A nanobody against an alphaproteobacterial toxin

The surface we are looking at belongs to a toxin from Alphaproteobacteria. Our nanobody covers a short strand and two helices, where hydrophobic side chains lie beside a run of aspartates.

The target sequence: MAHIHLQQKAQRDLIGLWQYSCDNWGDHQADVYLDALDQVFRLLADNPDLGVPCDEVRKGLRKQIHEKHLILYRTTGDTIQIIRVLAASMDYEAHLLK

The starting nanobody: QVQLVESGGGLVQTGGSLRLSCAASGRTSSIRIVGWFRQAPGKEREFVSSISRSGGETFYANSVKGRFTISRDNAKNTVYLQMNSLKAEDTAVYYCAAKIIPSGPPGLEDQYAYWGQGTQVTVSS

Predicted complex (target, then binder):
């Protein structure tokens, strides 16, 4: 099982969606959704090849959709790096700039 | 959305004890892990201890294992760090920090979303 590391932009993405969800759906629903995303991270750690490759955008990059969000990630050694968590409707290529 | 305030720091003699408190406010039910970090003058900030929301999972840096005990009181939204057998090398500013996602190593500071302002602990001989 790979270890999970949240890159700083991913952590900021998660905080933002959590705060938005609290404000719009209430704290409980926001926490449930965040827990569901965490479970997806664990699934990707167990199955790193599950997401769709996006090597044309960045070598080694993969994407996984969960409900309304797109998880961008890659594997480094025994660690899965969560790079971004963006709205699924978003142009993720434009938002991947370092 | 989450605020953390440390208290309980101060001056204590070698071999003494001190209890730090980390009081959380705001959306406290969302906090999954609380950790303690410390930074001595001229050194990088280092992990001390962490505790899960349920209290069932605790971690300690090797340098404090057996001397420090982390605990929580969920009714007060407060995490405690009991520090016994204090040594000069324990002198530092102690920070509490919170994770809202349980994934990611509890010992890495960049995995913590919210931070307190710190409380000074000084151990004199």
């Amino acid at each position: 099982m790979a270890h999970i590391h949240l890159q700083q932009k991913a952590q900021r993405d998660l905080i933002g969606l959590w705060q938005y969800s609290c404000d719009n759906w209430g704290d409980h629903q926001a926490d449930v959704y965040l827990d569901a995303l965490d479970q997806v991270f664990r699934l990707l750690a167990d199955n790193p090849d599950l997401g769709v490759p996006c090597d044309e955008v960045r070598k080694g990059l993969r994407k996984q959709i969960h409900e309304k969000h797109l998880i961008l990630y890659r594997t480094t050694g025994d660690t899965i790096q969560i790079i971004r968590v963006l709205a699924a409707s978003m142009d993720y290529e434009a938002h991947l700039l370092k | 959305q989450v605020q953390l305030v440390e208290s309980g720091g101060g001056l204590v003699q070698t071999g003494g004890s001190l209890r730090l408190s980390c009081a959380a406010s705001g959306r406290t039910s969302s906090i999954r892990i609380v950790g303690w970090f410390r930074q001595a003058p001229g050194k990088e900030r280092e992990f001390v201890s962490s505790i899960s929301r349920s209290g069932g999972e605790t971690f300690y840096a090797n340098s404090v294992k057996g001397r420090f005990t982390i605990s929580r009181d969920n009714a007060k939204n407060t995490v405690y760090l009991q520090m016994n057998s204090l040594k000069a090398e324990d002198t530092a500013v102690y920070y509490c920090a919170a994770k809202i996602i349980p994934s990611g190593p509890p010992g890495l500071e960049d995995q913590y979303a919210y931070w307190g302002q710190g409380t000074q602990v000084t151990v004199s001989s």

Numbering runs sequentially along each chain, with no antibody scheme. Every structure and outcome here is computed rather than measured, so each statement about binding is a prediction.

At the start, the binder's CDR1 faces the target's Trp18, Asp23, Asp27, Asp31 and Asp35. CDR3 covers the strand from Ile4 to Leu6 and helical residues including Leu14, Ile15, Leu34 and Asp38. Each round mutates the working design, our best so far, and only improvements carry forward.

Round 1. Upon Q111W, the complex is predicted to form far less readily. The binder's Gln111, in CDR3, hydrogen-bonds to the target's His5 and the backbone of Leu6. Tryptophan gives up both bonds for one to the Ile4 backbone and leans on Ile4, Leu6 and Phe41. The binder's Ile101 and Ser103 also lose their packing on the strand, so the ring probably crowds its neighbors.

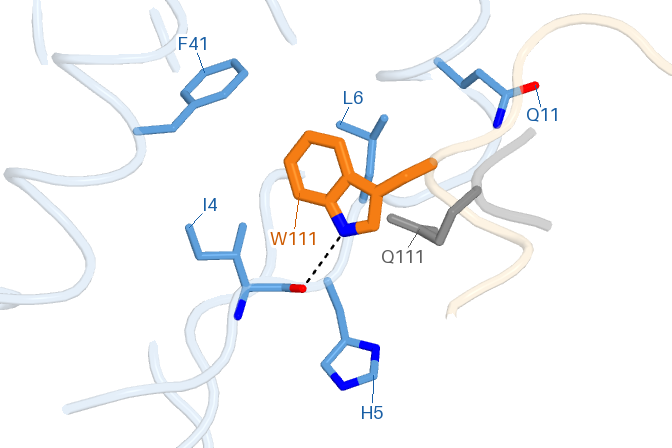
Q111W beside the target's Ile4, His5, Leu6 and Phe41, with the old side chain gray, the new one orange and target residues blue. Each close-up shows one of several predicted models, with close polar atoms joined by dashes; some don't hold up in repeat predictions, and the text doesn't count them.

Round 2. Carrying D110S, the binder is expected to attach less firmly. Its Asp110 hydrogen-bonds to the target's His5 and, through its backbone, to Gln8 and Gln11. Serine retains only the Gln11 bond, which suggests that the carboxylate's reach helps secure this end of CDR3.

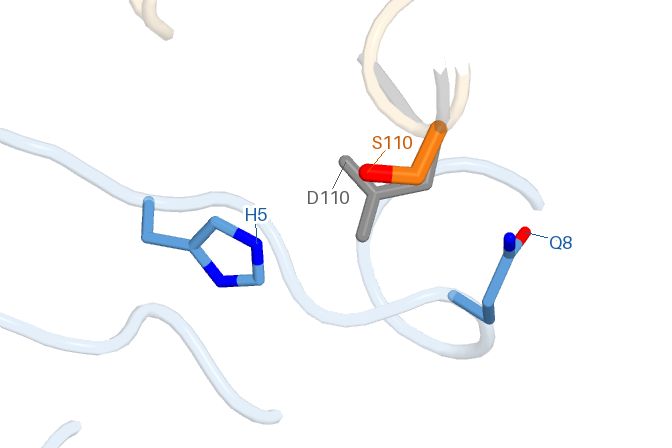
D110S with the target's His5 and Gln8.

Round 3. Now S103A, which improves predicted affinity. This CDR3 residue loses its side-chain hydrogen bond to the target's Asp38 but keeps the backbone one, and its packing moves from Ile4 to Leu6 and Phe41. A methyl group plausibly suits those nonpolar neighbors. The binder's Arg32 also gains a salt bridge to Asp31, and this becomes the working design.

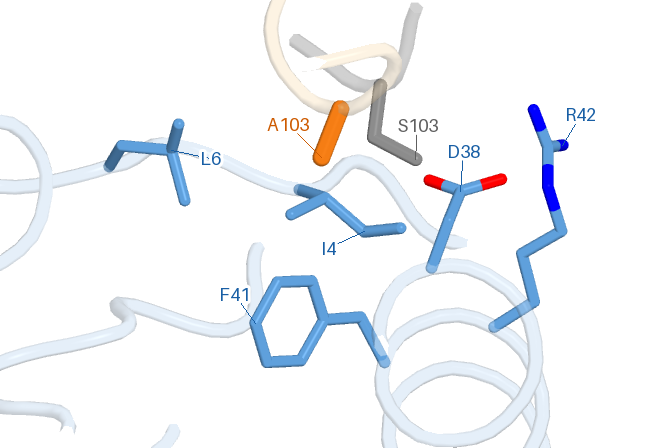
S103A among the target's Ile4, Leu6, Asp38 and Phe41.

Round 4. With I100F/P105Y/P106T, the modeled complex forms much less readily. The binder's Ile100 rests against the target's Ile15 and Trp18, whereas phenylalanine holds only Trp18. Position 105 merely grazes the strand, and 106 makes no lasting contact. A poorly fitting ring at 100 is a reasonable suspect, although the three mutations come together.

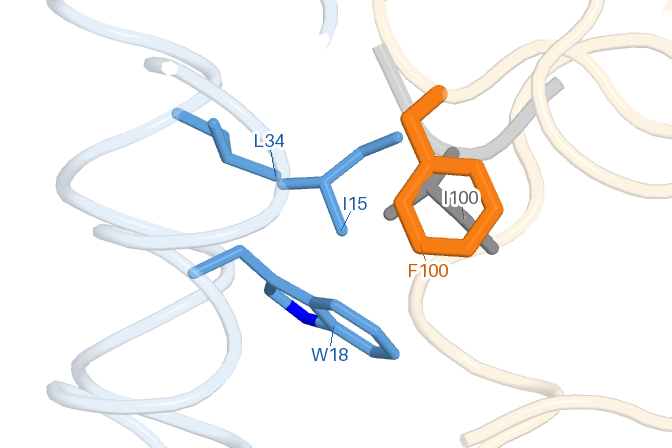
I100F with the target's Ile15, Trp18 and Leu34.

Round 5. Carrying S29D/I100E/G104H/D110E, the binder is predicted to attach far less firmly. No reliable pose emerges, so we can only reason from the old contacts. Aspartate at 29 would approach the target's acidic Asp27 and Asp31, and glutamate at 100 would press a charge against Ile15 and Trp18. Either could be costly.

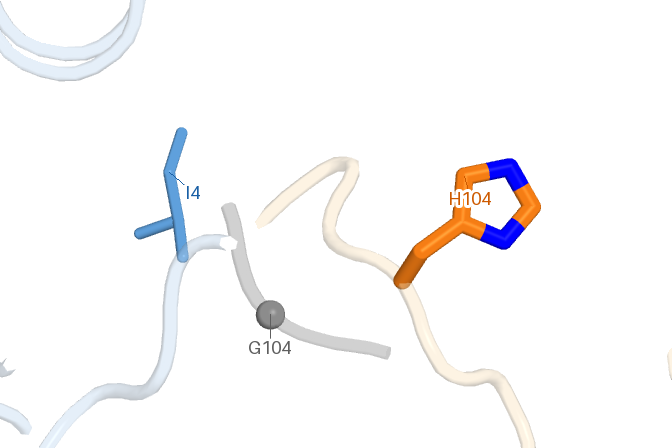
G104H, laid onto the working design's pose, near the target's Ile4.

Round 6. Next is S29I/R32S/G104I, which sharply weakens predicted affinity. The binder's Arg32, in CDR1, bridges to the target's Asp31 and Asp35, while serine scarcely reaches Asp35. The binder's Arg53 picks up both aspartates, and its Ile104 settles on the target's Ile4 and Leu6, but Ile29 finds no steady partner. Losing the arginine may matter most, though we cannot separate the effects.

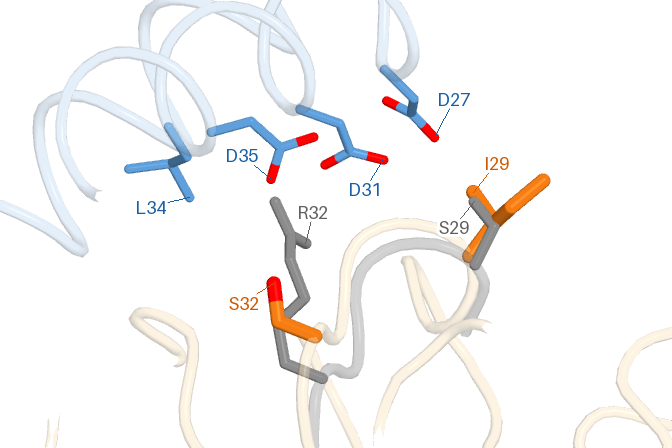
R32S and S29I with the target's Asp27, Asp31, Leu34 and Asp35.

Round 7. Upon S29A/P105I/D110F, the complex is expected to form far less readily. The variant has no trustworthy pose. The binder's Ser29 and Pro105 were only marginal contacts, but phenylalanine at 110 cannot make aspartate's side-chain hydrogen bond to the target's His5. That would fit round 2, without proving the cause.

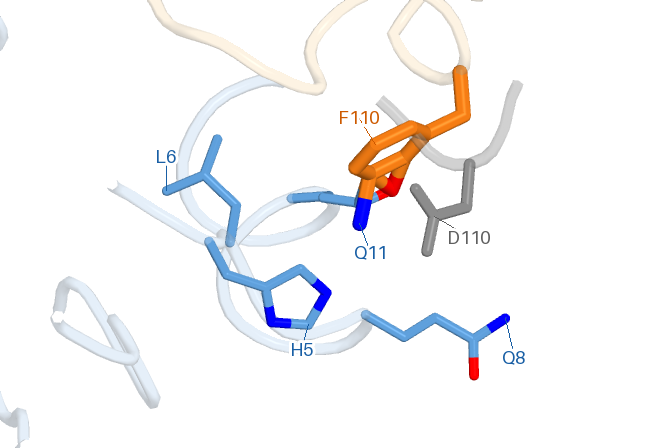
D110F with the target's His5, Leu6, Gln8 and Gln11.

Round 8. Carrying I100F/P105Y/Y112L, the binder should attach much less firmly, by prediction. We have no dependable new contacts to read. Of these three CDR3 positions, only 100 was well packed, against the target's Ile15 and Trp18, while Tyr112 just brushed Gln11. Suspicion again falls on the ring at 100.

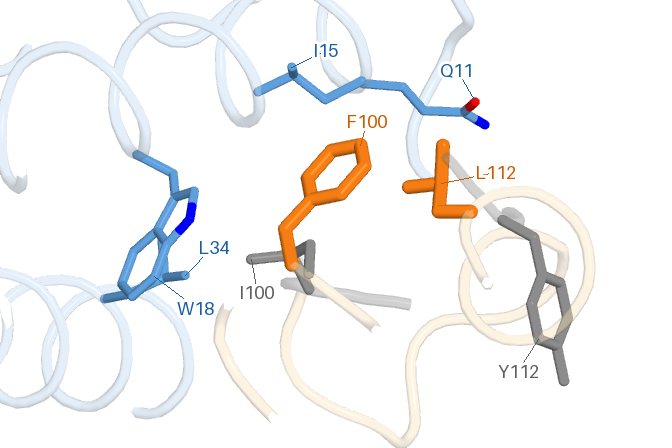
I100F and Y112L with the target's Gln11, Ile15, Trp18 and Leu34.

Round 9. Take I101M/P102F/A103S, which raises predicted affinity. The binder's Met101 keeps isoleucine's contacts with the target's Leu6, Leu14 and Leu34, gives up Ile15, and adds Leu37, Asp38 and Phe41. Its long, flexible chain seems to suit the hollow between the helices. Phe102 adds a backbone hydrogen bond to Asp38, and the restored Ser103 regains its side-chain bond there. All three carry forward, though this does not show that serine itself beats alanine.

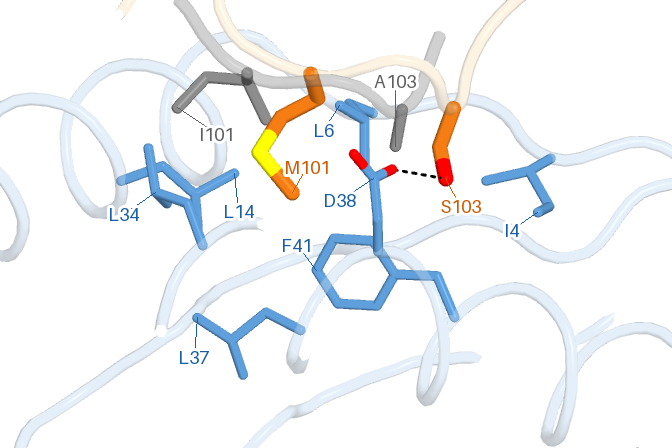
I101M and A103S among the target's Leu6, Leu14, Leu34, Leu37, Asp38 and Phe41.

Round 10. After L108E, the modeled complex forms about as readily. Leucine and glutamate alike only skim the target's His5, so this CDR3 position is probably exposed enough to accept a charge. We keep leucine.

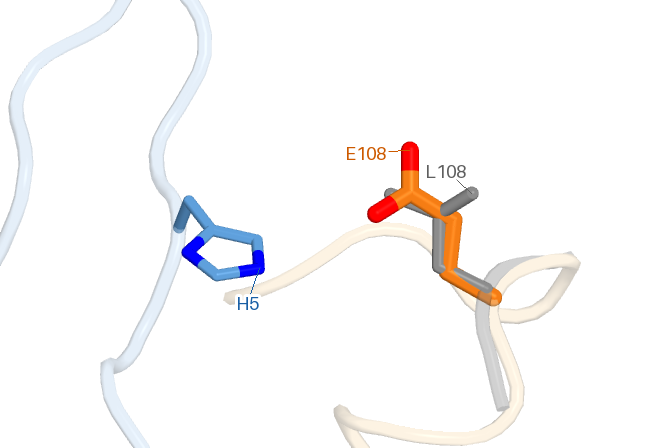
L108E near the target's His5.

Round 11. Carrying P106T, the binder is predicted to attach with about equal firmness. Neither residue touches the target consistently, and CDR3 apparently manages without this proline's rigidity. The working design stays as it is.

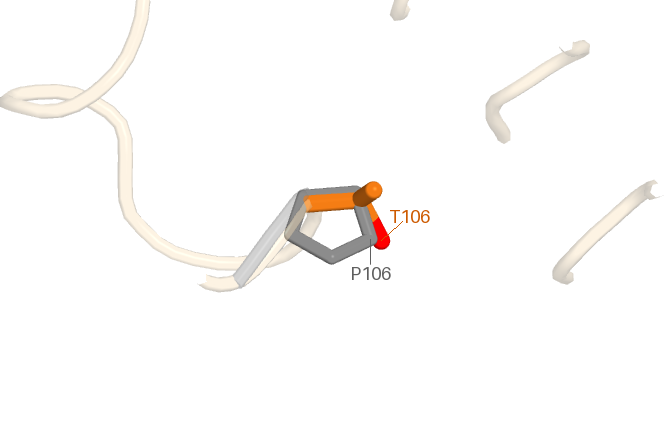
P106T, with no target residue close enough to draw.

Round 12. Consider G55S/G104R/Y112F/A113S, which lowers predicted affinity. The binder's Arg104 spreads along the target's first four residues, and Ser113 hydrogen-bonds to Gln11, while Ser55 and Phe112 stay clear. Elsewhere, the binder's Arg27 and Arg53 lose salt bridges to Asp27 and Asp31, and Met101 loses Leu37. The gains at the edge may come at the expense of the established fit.

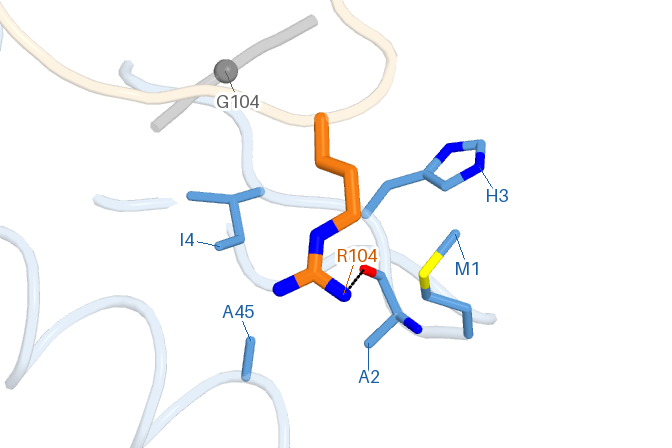
G104R along the target's Met1, Ala2, His3 and Ile4.

Round 13. Upon S29A/R53K/M101Q/Y112F, the complex is predicted to form far less readily. In the binder, Lys53 preserves the salt bridge to the target's Asp31, Ala29 meets Trp18, and position 112 remains peripheral. Glutamine at 101, however, keeps only Leu6 of methionine's partners. A polar amide in that oily hollow is the likeliest explanation.

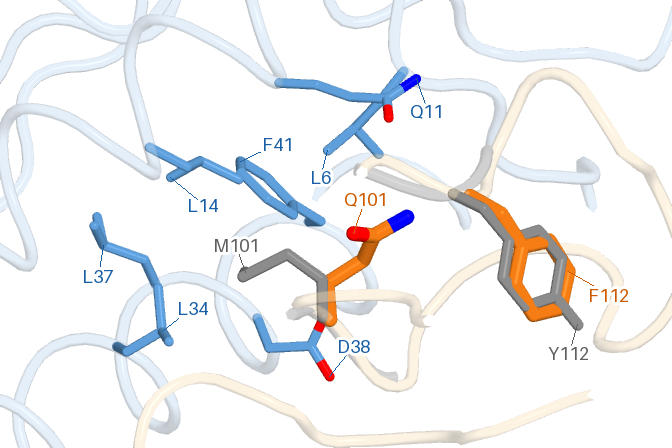
M101Q and Y112F with the target's Leu6, Gln11, Leu14, Leu34, Leu37 and Phe41.

Round 14. Carrying S29Y/S54N/G56D/A113S, the binder is expected to attach more firmly. In CDR1, where serine barely reached the target, Tyr29 lies against Asp27 and Asp31 and hydrogen-bonds to His28. The binder's Ser113 bonds to Gln11 and packs against Ile15, while Asn54 and Asp56 in CDR2 make no steady contact. Its Ser30 also gains hydrogen bonds to the target's Trp18 and Asp31. The credit is shared, and all four join the working design.

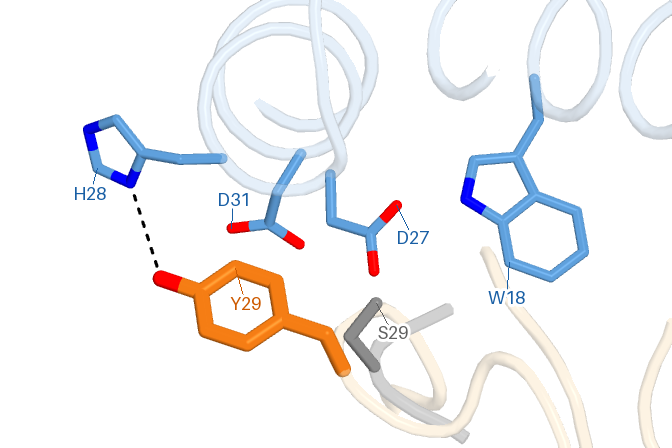
S29Y with the target's Trp18, Asp27, His28 and Asp31.

Round 15. Then R27W/Y29D/I100W/Y112W, which greatly weakens predicted affinity. No convincing pose is found. The binder gives up Arg27's salt bridges to the target's Asp23 and Asp27, puts an acid at 29 beside that acidic patch, and adds large rings at 100 and 112. Any of these could contribute.

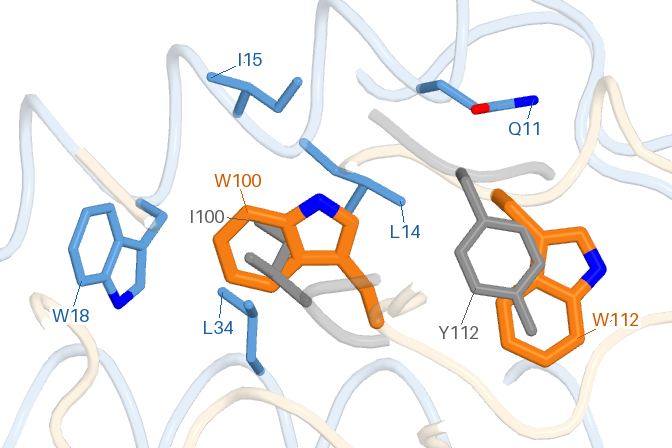
I100W and Y112W with the target's Gln11, Leu14, Ile15, Trp18 and Leu34.

Round 16. With P105Y, the modeled complex forms about as readily, and we keep proline. Either residue only grazes the target's Ile4. Since P106T is also neutral alone, I100F looks more responsible for round 4, although the surrounding sequence has since changed.

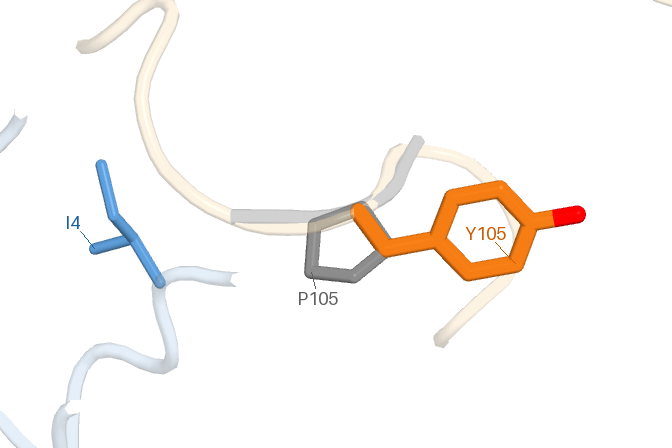
P105Y near the target's Ile4.

Round 17. Carrying M101V, the binder is predicted to attach less firmly. Valine still touches the target's Leu6, Leu14, Leu34 and Asp38, but falls short of Leu37 and Phe41. In CDR1, the binder also loses hydrogen bonds to His28 and Trp18. This single mutation suggests that position 101 needs reach as well as hydrophobicity, and methionine stays.

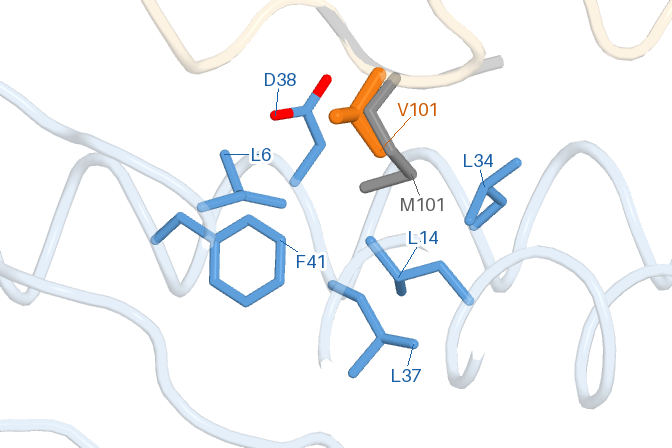
M101V among the target's Leu6, Leu14, Leu34, Leu37, Asp38 and Phe41.

The best design overall comes from round 14 and differs from the start by S29Y/S54N/G56D/I101M/P102F/A113S. Its interface is modeled with confidence, and its predicted binding is far better than the starting nanobody's.

The final sequence: QVQLVESGGGLVQTGGSLRLSCAASGRTYSIRIVGWFRQAPGKEREFVSSISRNGDETFYANSVKGRFTISRDNAKNTVYLQMNSLKAEDTAVYYCAAKIMFSGPPGLEDQYSYWGQGTQVTVSS

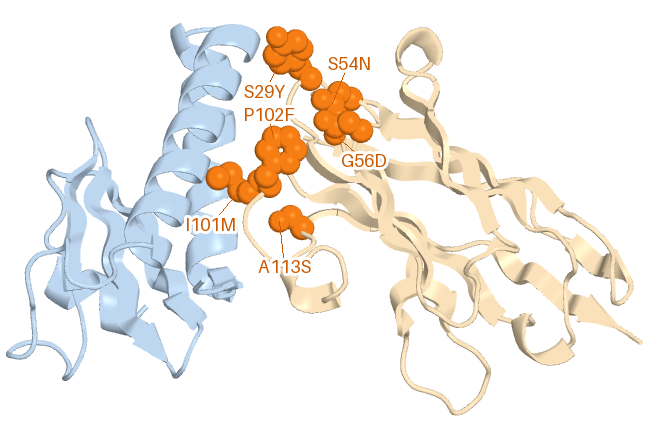
The final complex, with the target pale blue, the binder pale orange and side chains that differ from the start as orange spheres.

So what does this target want? Between its helices, the predictions favor a long, flexible, nonpolar side chain at binder position 101, reaching the target's Leu37 and Phe41. Next to it they favor isoleucine at 100, against Ile15 and Trp18, and a small residue at 103, with backbone hydrogen bonds from 102 and 103 to Asp38. Along the strand, they favor the binder's Asp110 and Gln111 as partners for His5 and the Leu6 backbone.

Across the target's aspartates, the favored design offers arginines at 27, 32 and 53. It also places Tyr29 by the target's His28 and Ser113 by Gln11, though neither is tested alone. Binder positions 105, 106 and 108 tolerate the single mutations tried.

The predictions argue against shortening 101 or 110, and against tryptophan at 111. Less certainly, because the mutations come in groups, they disfavor a polar residue at 101, rings or charge at 100, bulk at 104, an acid at 29, and losing the CDR1 arginines.